Substitutions in a minibinder against HisIE

The target was the histidine biosynthesis bifunctional protein HisIE.

Target sequence: MEKKVQIDFGKTDGLVAGIVQDATTGEILMLGFLNEVSYQKTLESGFVTFWSRSRQKLWMKGETSGNRLRVVTAATDCDNDALLFRVHVEGDGLVCHEGTVSCFTKPIMEVETAGVNDGK

Starting binder sequence: GNANANAAGVPPSDEFKDMLGDLAKVFRRLKAKYPGLSDDQILRIFDQRHPKFVSDLIEAMEEEPSFAGLSPRLREALRLAQLLKRLRAQ

The two are predicted to dock like this:
């Protein structure tokens, strides 16, 4: 019925960044890269699947460990050149290969509340 | 010495680091389930349950140009991967 959104894989050697967010907590979990093949695999399987540049193959995050990233929603940005996947993490919820929930664990800068509104 | 392995070596791929993370996680589950077994025995169980993953892990490990920059957690997982390779060679 509606025209499908076409993702622009043409800007970064056939790859687009995919941001993974916990659909329940809102936490940003990781970023990985997809090409057209891994993008279509993600849509078909319902599990976030990245493209390995070094091994030239698909890798479905969490396939062996059981921490697969089950897609709840998928969206692209205004230029169709980045992806946001809101997911439920299967298994014990530890997404990062370092054994943490999120890969974003190393602070660079923390500014107390300037312009930040927690909403609570 | 003044070794700069990261300047001379290519860091491991994201997929290989993910494979090491998976090995570490499943290994810990098996140790918790079978606390009386040795690391070698646990890794043999792992291999029996995930033989294709073990084959892919060993292949990936052999293709990596270096293991520079691995965290302590992933370096321990690398040690386990090296033990898996040795166990298969027996």
């Amino acid at each position: 019925m509606e025209k499908k959104v076409q993702i622009d894989f043409g800007k970064t050697d056939g790859l687009v960044a995919g941001i993974v967010q916990d659909a329940t907590t809102g936490e940003i979990l990781m970023l990985g890269f997809l090409n057209e093949v891994s993008y279509q695999k993600t849509l078909e399987s319902g599990f976030v699947t990245f493209w390995s540049r070094s091994r030239q193959k698909l890798w479905m995050k969490g396939e062996t460990s059981g921490n697969r990233l089950r897609v709840v929603t998928a969206a692209t940005d205004c230029d169709n050149d980045a992806l946001l996947f809101r997911v439920h993490v299967e298994g014990d919820g530890l997404v990062c290969h370092e054994g943490t929930v999120s890969c974003f664990t190393k602070p660079i800068m923390e500014v107390e509340t300037a312009g930040v509104n927690d909403g609570k | 010495g003044n070794a700069n392995a990261n300047a001379a070596g290519v860091p491991p791929s994201d997929e290989f680091k993910d494979m090491l993370g998976d090995l570490a996680k499943v290994f810990r589950r098996l140790k918790a389930k079978y606390p009386g077994l040795s690391d070698d025995q646990i890794l043999r169980i792992f291999d029996q349950r995930h033989p294709k993953f073990v084959s892919d892990l060993i292949e990936a490990m052999e293709e990596e140009p270096s293991f520079a920059g691995l965290s302590p957690r992933l370096r321990e997982a690398l040690r386990l991967a090296q033990l898996l390779k040795r166990l298969r060679a027996q």

Nothing was measured in a laboratory: every structure was computed, and every effect was judged from the predicted interface.

1. The first mutant carried E15H, in the binder's first helix, and was expected to enhance affinity. The glutamate had formed a salt bridge with target R55 and a hydrogen bond to target S52. Histidine gave up both, but still lay against those residues and target W59. Elsewhere, binder K25 stopped packing against target N67. The site seemed to suit an uncharged side chain despite the nearby arginine, and this mutant became the running best.

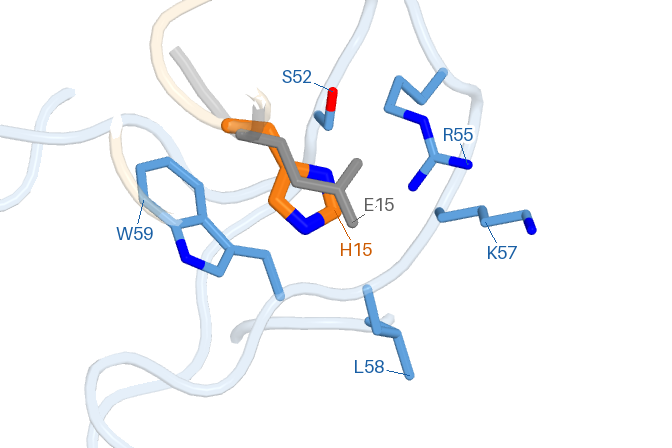
E15H is shown with the old side chain in gray, the new one in orange, and target residues including S52, R55 and W59 in blue. The close-ups each come from a single predicted structure, whose polar contacts are dashed; the description keeps to bonds found in a majority of the models.

2. R73E, in the fourth helix, was expected to reduce affinity. The arginine had rested against target E98 and hydrogen-bonded to the backbone of target H97. Glutamate lost both contacts and placed its negative charge close to that of E98. Repulsion was a likely cause, and new hydrogen bonds from binder S13 and H15 to target S54 and S52 did not compensate. R73 stayed.

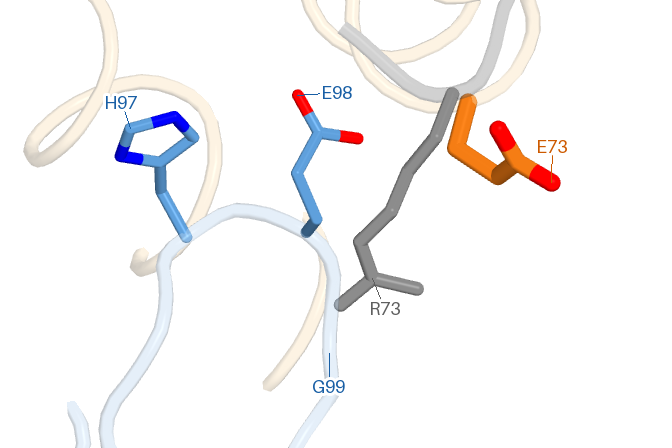
R73E is shown beside target H97, E98 and G99.

3. With P65E, in a binder loop, predicted affinity stayed about the same. Neither proline nor glutamate made a lasting contact with the target, which probably explained why such different side chains were tolerated. The substitution was not carried forward.

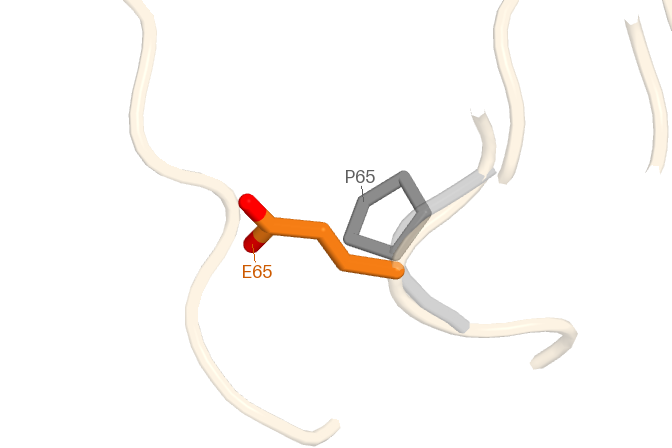
P65E is shown with no target residue near enough to draw.

4. The next mutant, F46Y in the second helix, was expected to reduce affinity. The phenylalanine had made no consistent contact with the target, whereas tyrosine leaned on target T64 and hydrogen-bonded to it. Binder D22 also gained contacts with target G62 and T64. These gains did not explain the outcome, and F46 was retained.

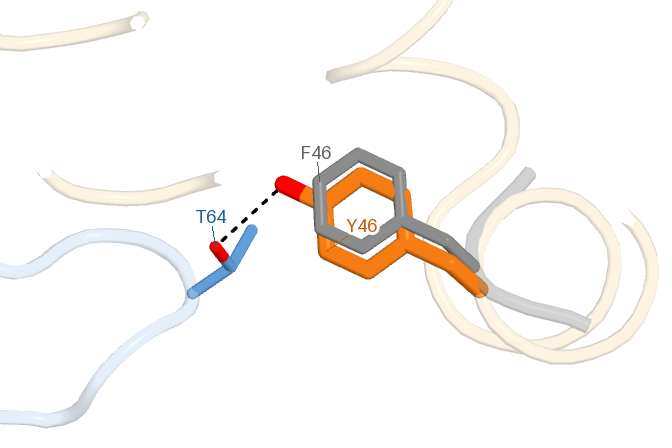
F46Y is shown next to target T64.

5. D22N, in the first helix, was expected to reduce affinity sharply. The aspartate had sat against T64 and S65 in a target loop, with a hydrogen bond to S65. With asparagine, the binder could not be placed reliably, so there were no new contacts to read. The two side chains are nearly the same shape, which suggested that the lost negative charge mattered. The running best was unchanged.

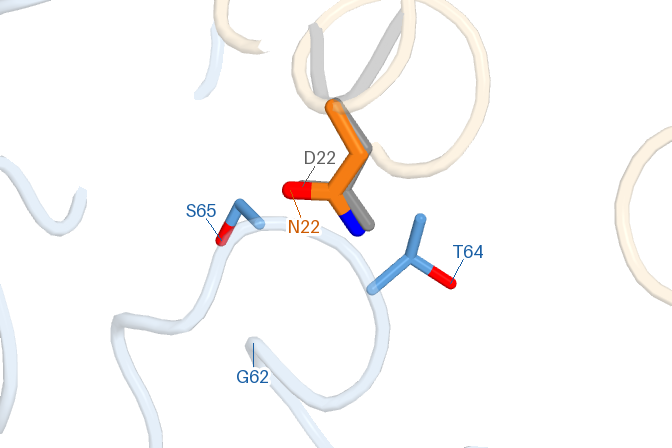
D22N is laid onto the earlier design's pose, near target G62, T64 and S65.

6. In the fourth helix, L74K was expected to reduce affinity. Leucine had rested on target H97. Lysine kept that contact and added hydrogen bonds to H97 and a salt bridge with target E98, so the contacts alone did not account for the loss. Possibly the new bonds failed to repay the cost of stripping water from a charged group. The leucine stayed.

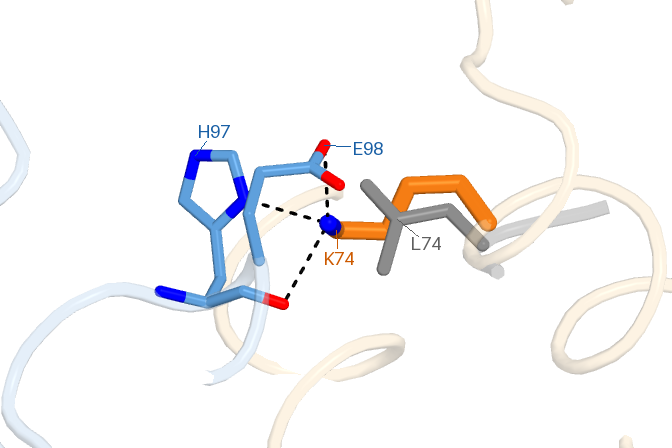
L74K is shown with target H97 and E98.

7. G21Q and D22Q, made together in the first helix, were expected to reduce affinity greatly. Binder G21 had only grazed target H97, while D22 had contacted target T64 and S65. The mutant gave no trustworthy arrangement of the complex. Added bulk at position 21, lost charge at position 22, or both could have been responsible. Neither substitution was kept.

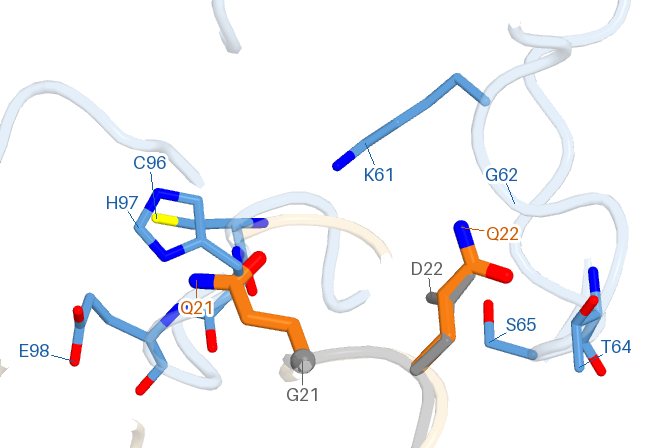
G21Q and D22Q are laid onto the earlier design's pose, near target residues including T64, S65 and H97.

8. R73L, in the fourth helix, was expected to leave affinity essentially unchanged. Leucine lost the arginine's hydrogen bond to the backbone of target H97 and only brushed H97 and E98. Binder K25 also lost its hydrogen bond to target N67. The arginine's contacts thus appeared dispensable, which strengthened the case that R73E had suffered from repulsion. The running best kept R73.

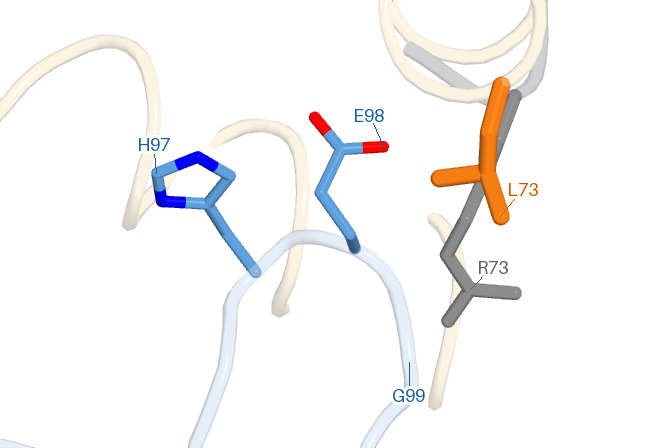
R73L is shown beside target H97, E98 and G99.

9. The pair K25T and V54T, in the first and third helices, was expected to enhance affinity. The lysine had hydrogen-bonded to target N67 and the backbone of target L94, while the shorter threonine just reached target S65. Binder position 54 had no regular target contact before or after, and binder D22 no longer packed against S65. The contacts offered no clear reason for the gain, and neither substitution could be credited alone. Both entered the running best, alongside E15H.

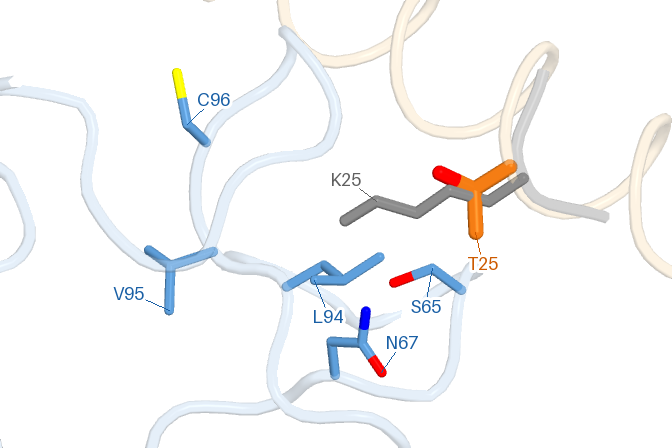
K25T is shown with target S65, N67, L94, V95 and C96.

10. D22L was expected to reduce affinity by a wide margin. In the running best, this first-helix aspartate lay against target T64. With leucine, the prediction did not settle on a reliable binding position. Leucine branches much as aspartate does, but its side chain has no charge and cannot accept hydrogen bonds, so shape alone appeared insufficient. The mutant was dropped.

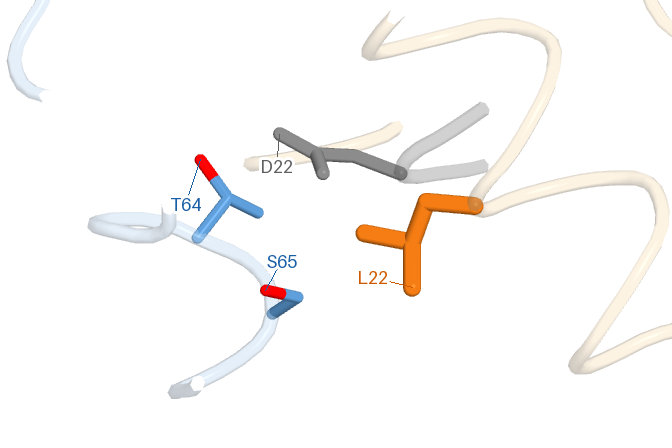
D22L is shown near target T64 and S65.

11. At the same position, D22E was expected to enhance affinity. Where aspartate had touched only target T64, glutamate nestled against target G62, T64 and S65. It hydrogen-bonded to the backbone of target E63, T64 and S65, and to the S65 side chain. The extra methylene probably let the carboxylate reach the loop's backbone NH groups, which make good partners for a negative charge. Elsewhere, binder S13, H15 and T25 gained contacts with target S54, S52 and S65, respectively, while binder E59 lost a salt bridge with target K57. This mutant became the running best.

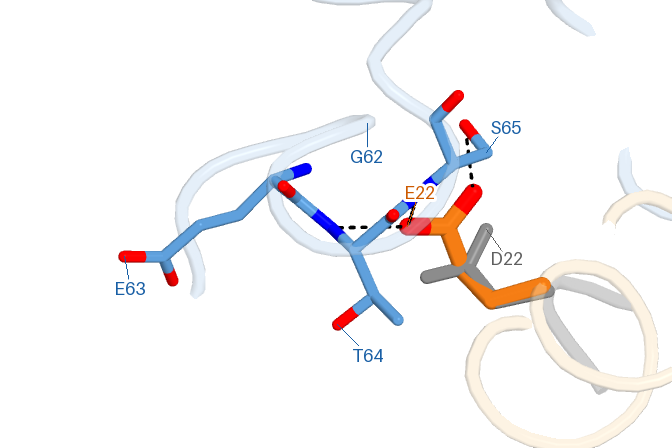
D22E is shown with target G62, E63, T64 and S65.

12. H15T, in the first helix, made little difference to predicted affinity. Like histidine, threonine hydrogen-bonded to target S52 and lay against target S52, R55 and W59, although it did not reach K57. Binder M19 and E22 gained contact with W59 as binder D14 lost it. A ring therefore seemed unnecessary at position 15, where a small, uncharged polar residue served about as well. H15 was retained.

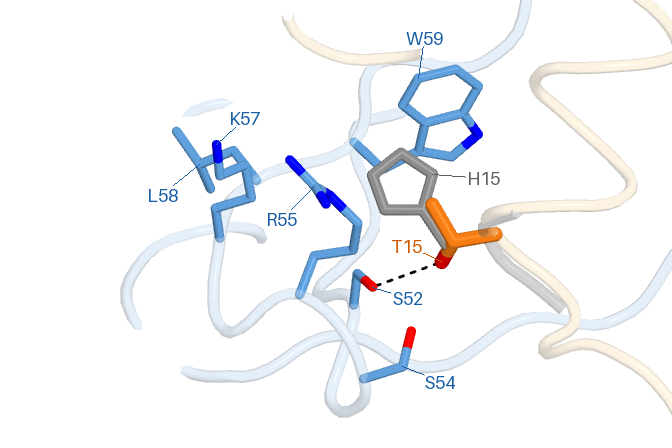
H15T is shown among target residues including S52, R55, K57 and W59.

13. E22N was expected to reduce affinity steeply. Asparagine still touched target T64, but lost the glutamate's contacts with G62 and S65 and all its hydrogen bonds to that target loop. Binder S13 and F46 also lost contacts, although the salt bridge from binder E59 to target K57 returned. Shorter and neutral, asparagine seemed to lack both the reach and the charge for this site. E22 stayed.

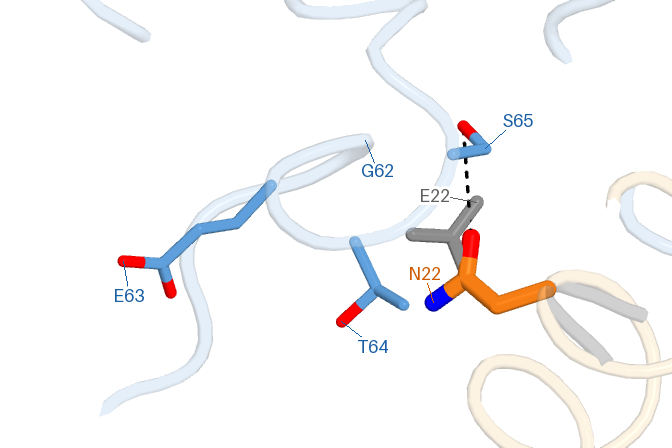
E22N is shown with target G62, E63, T64 and S65.

14. For E22I, the expectation was a large reduction in affinity. Isoleucine lay against target T64 and S65, but its hydrocarbon side chain could replace none of the glutamate's hydrogen bonds. Further along the first helix, binder T25 and V26 lost contact with target S65 and T64, respectively. As with leucine, a nonpolar group seemed a poor match for this polar loop, and the substitution was set aside.

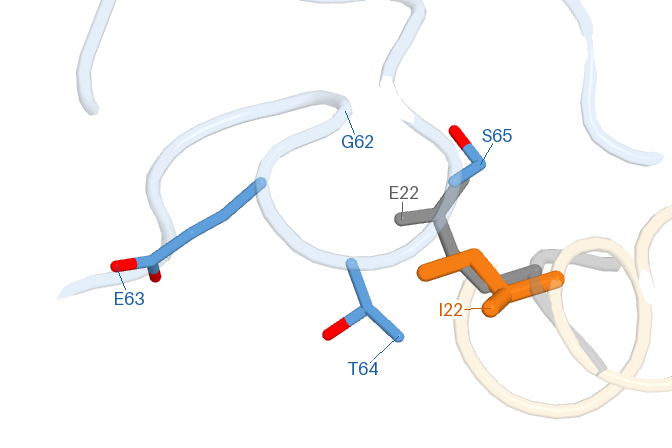
E22I is shown beside target G62, E63, T64 and S65.

15. E22Q was expected to reduce affinity severely. Glutamine kept the packing against target G62, T64 and S65, and even the hydrogen bonds to the backbone of T64 and S65. It lost those to the target E63 backbone and S65 side chain, and binder S13 and H15 lost theirs to target S54 and S52. Because glutamine closely matches glutamate in length and shape, this was the clearest hint that the charged carboxylate itself mattered. The running best stood.

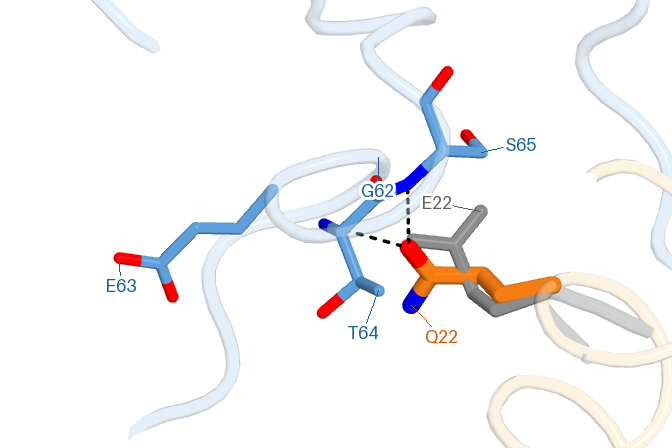
E22Q is shown near target G62, E63, T64 and S65.

16. E63D, in the binder's third helix, was expected to leave affinity much as it was. Aspartate preserved the glutamate's salt bridge with target R55. Elsewhere, binder K52 came near the similarly charged target K57, and binder D14 lost contact with target W59. Either acid apparently could reach the long, flexible arginine. The substitution was not adopted.

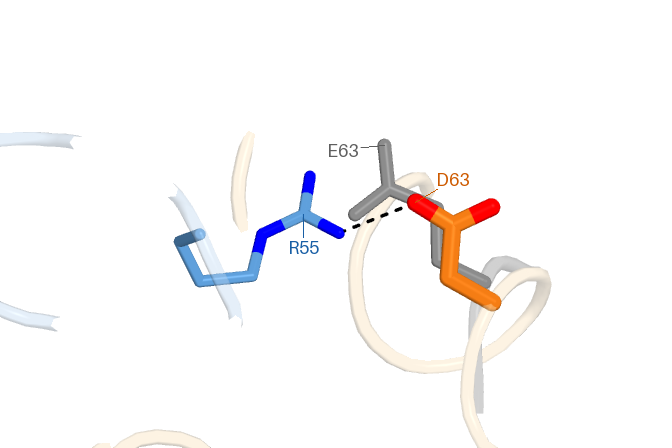
Binder E63D is shown with target R55.

The best design overall was mutant 11, which carried E15H, D22E, K25T and V54T. Its interface was predicted with confidence, and its expected affinity was far above that of the starting binder.

Final binder sequence: GNANANAAGVPPSDHFKDMLGELATVFRRLKAKYPGLSDDQILRIFDQRHPKFTSDLIEAMEEEPSFAGLSPRLREALRLAQLLKRLRAQ

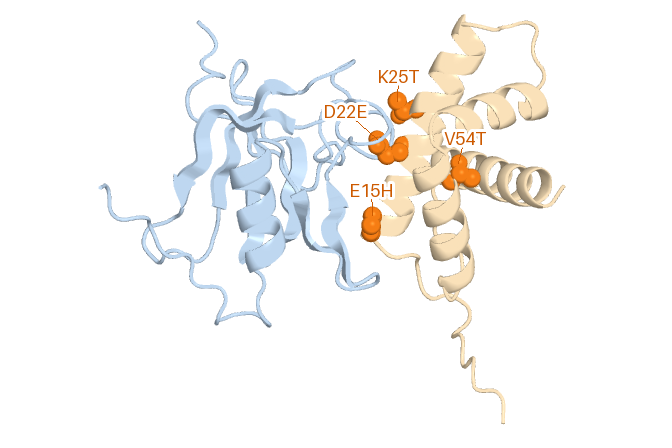
The final complex is shown with the target in pale blue, the binder in pale orange, and side chains that differ from the start as orange spheres.

Above all, the predictions favored glutamate at binder position 22, hydrogen-bonded into the target loop from G62 to S65. Aspartate came second, while the amides and hydrophobic residues tried there fared far worse. Binder T25, V26, F46, H50 and F53 packed around target T64 and S65, although the threonines at positions 25 and 54 were supported only as a pair. At binder position 15, facing target S52, R55 and W59, histidine or threonine was preferred to glutamate.

Around this center, the modelled binder offered acids to the target's basic residues: D18 to target K61, and D56, E59 and E63 to target R55. Of these, only position 63 was varied, and either acid served. Beside target H97 and E98, the predictions favored leucine over lysine at binder position 74, and accepted arginine or leucine at 73. They argued against glutamate at 73, tyrosine at 46 and, most strongly, the loss of the carboxylate at 22.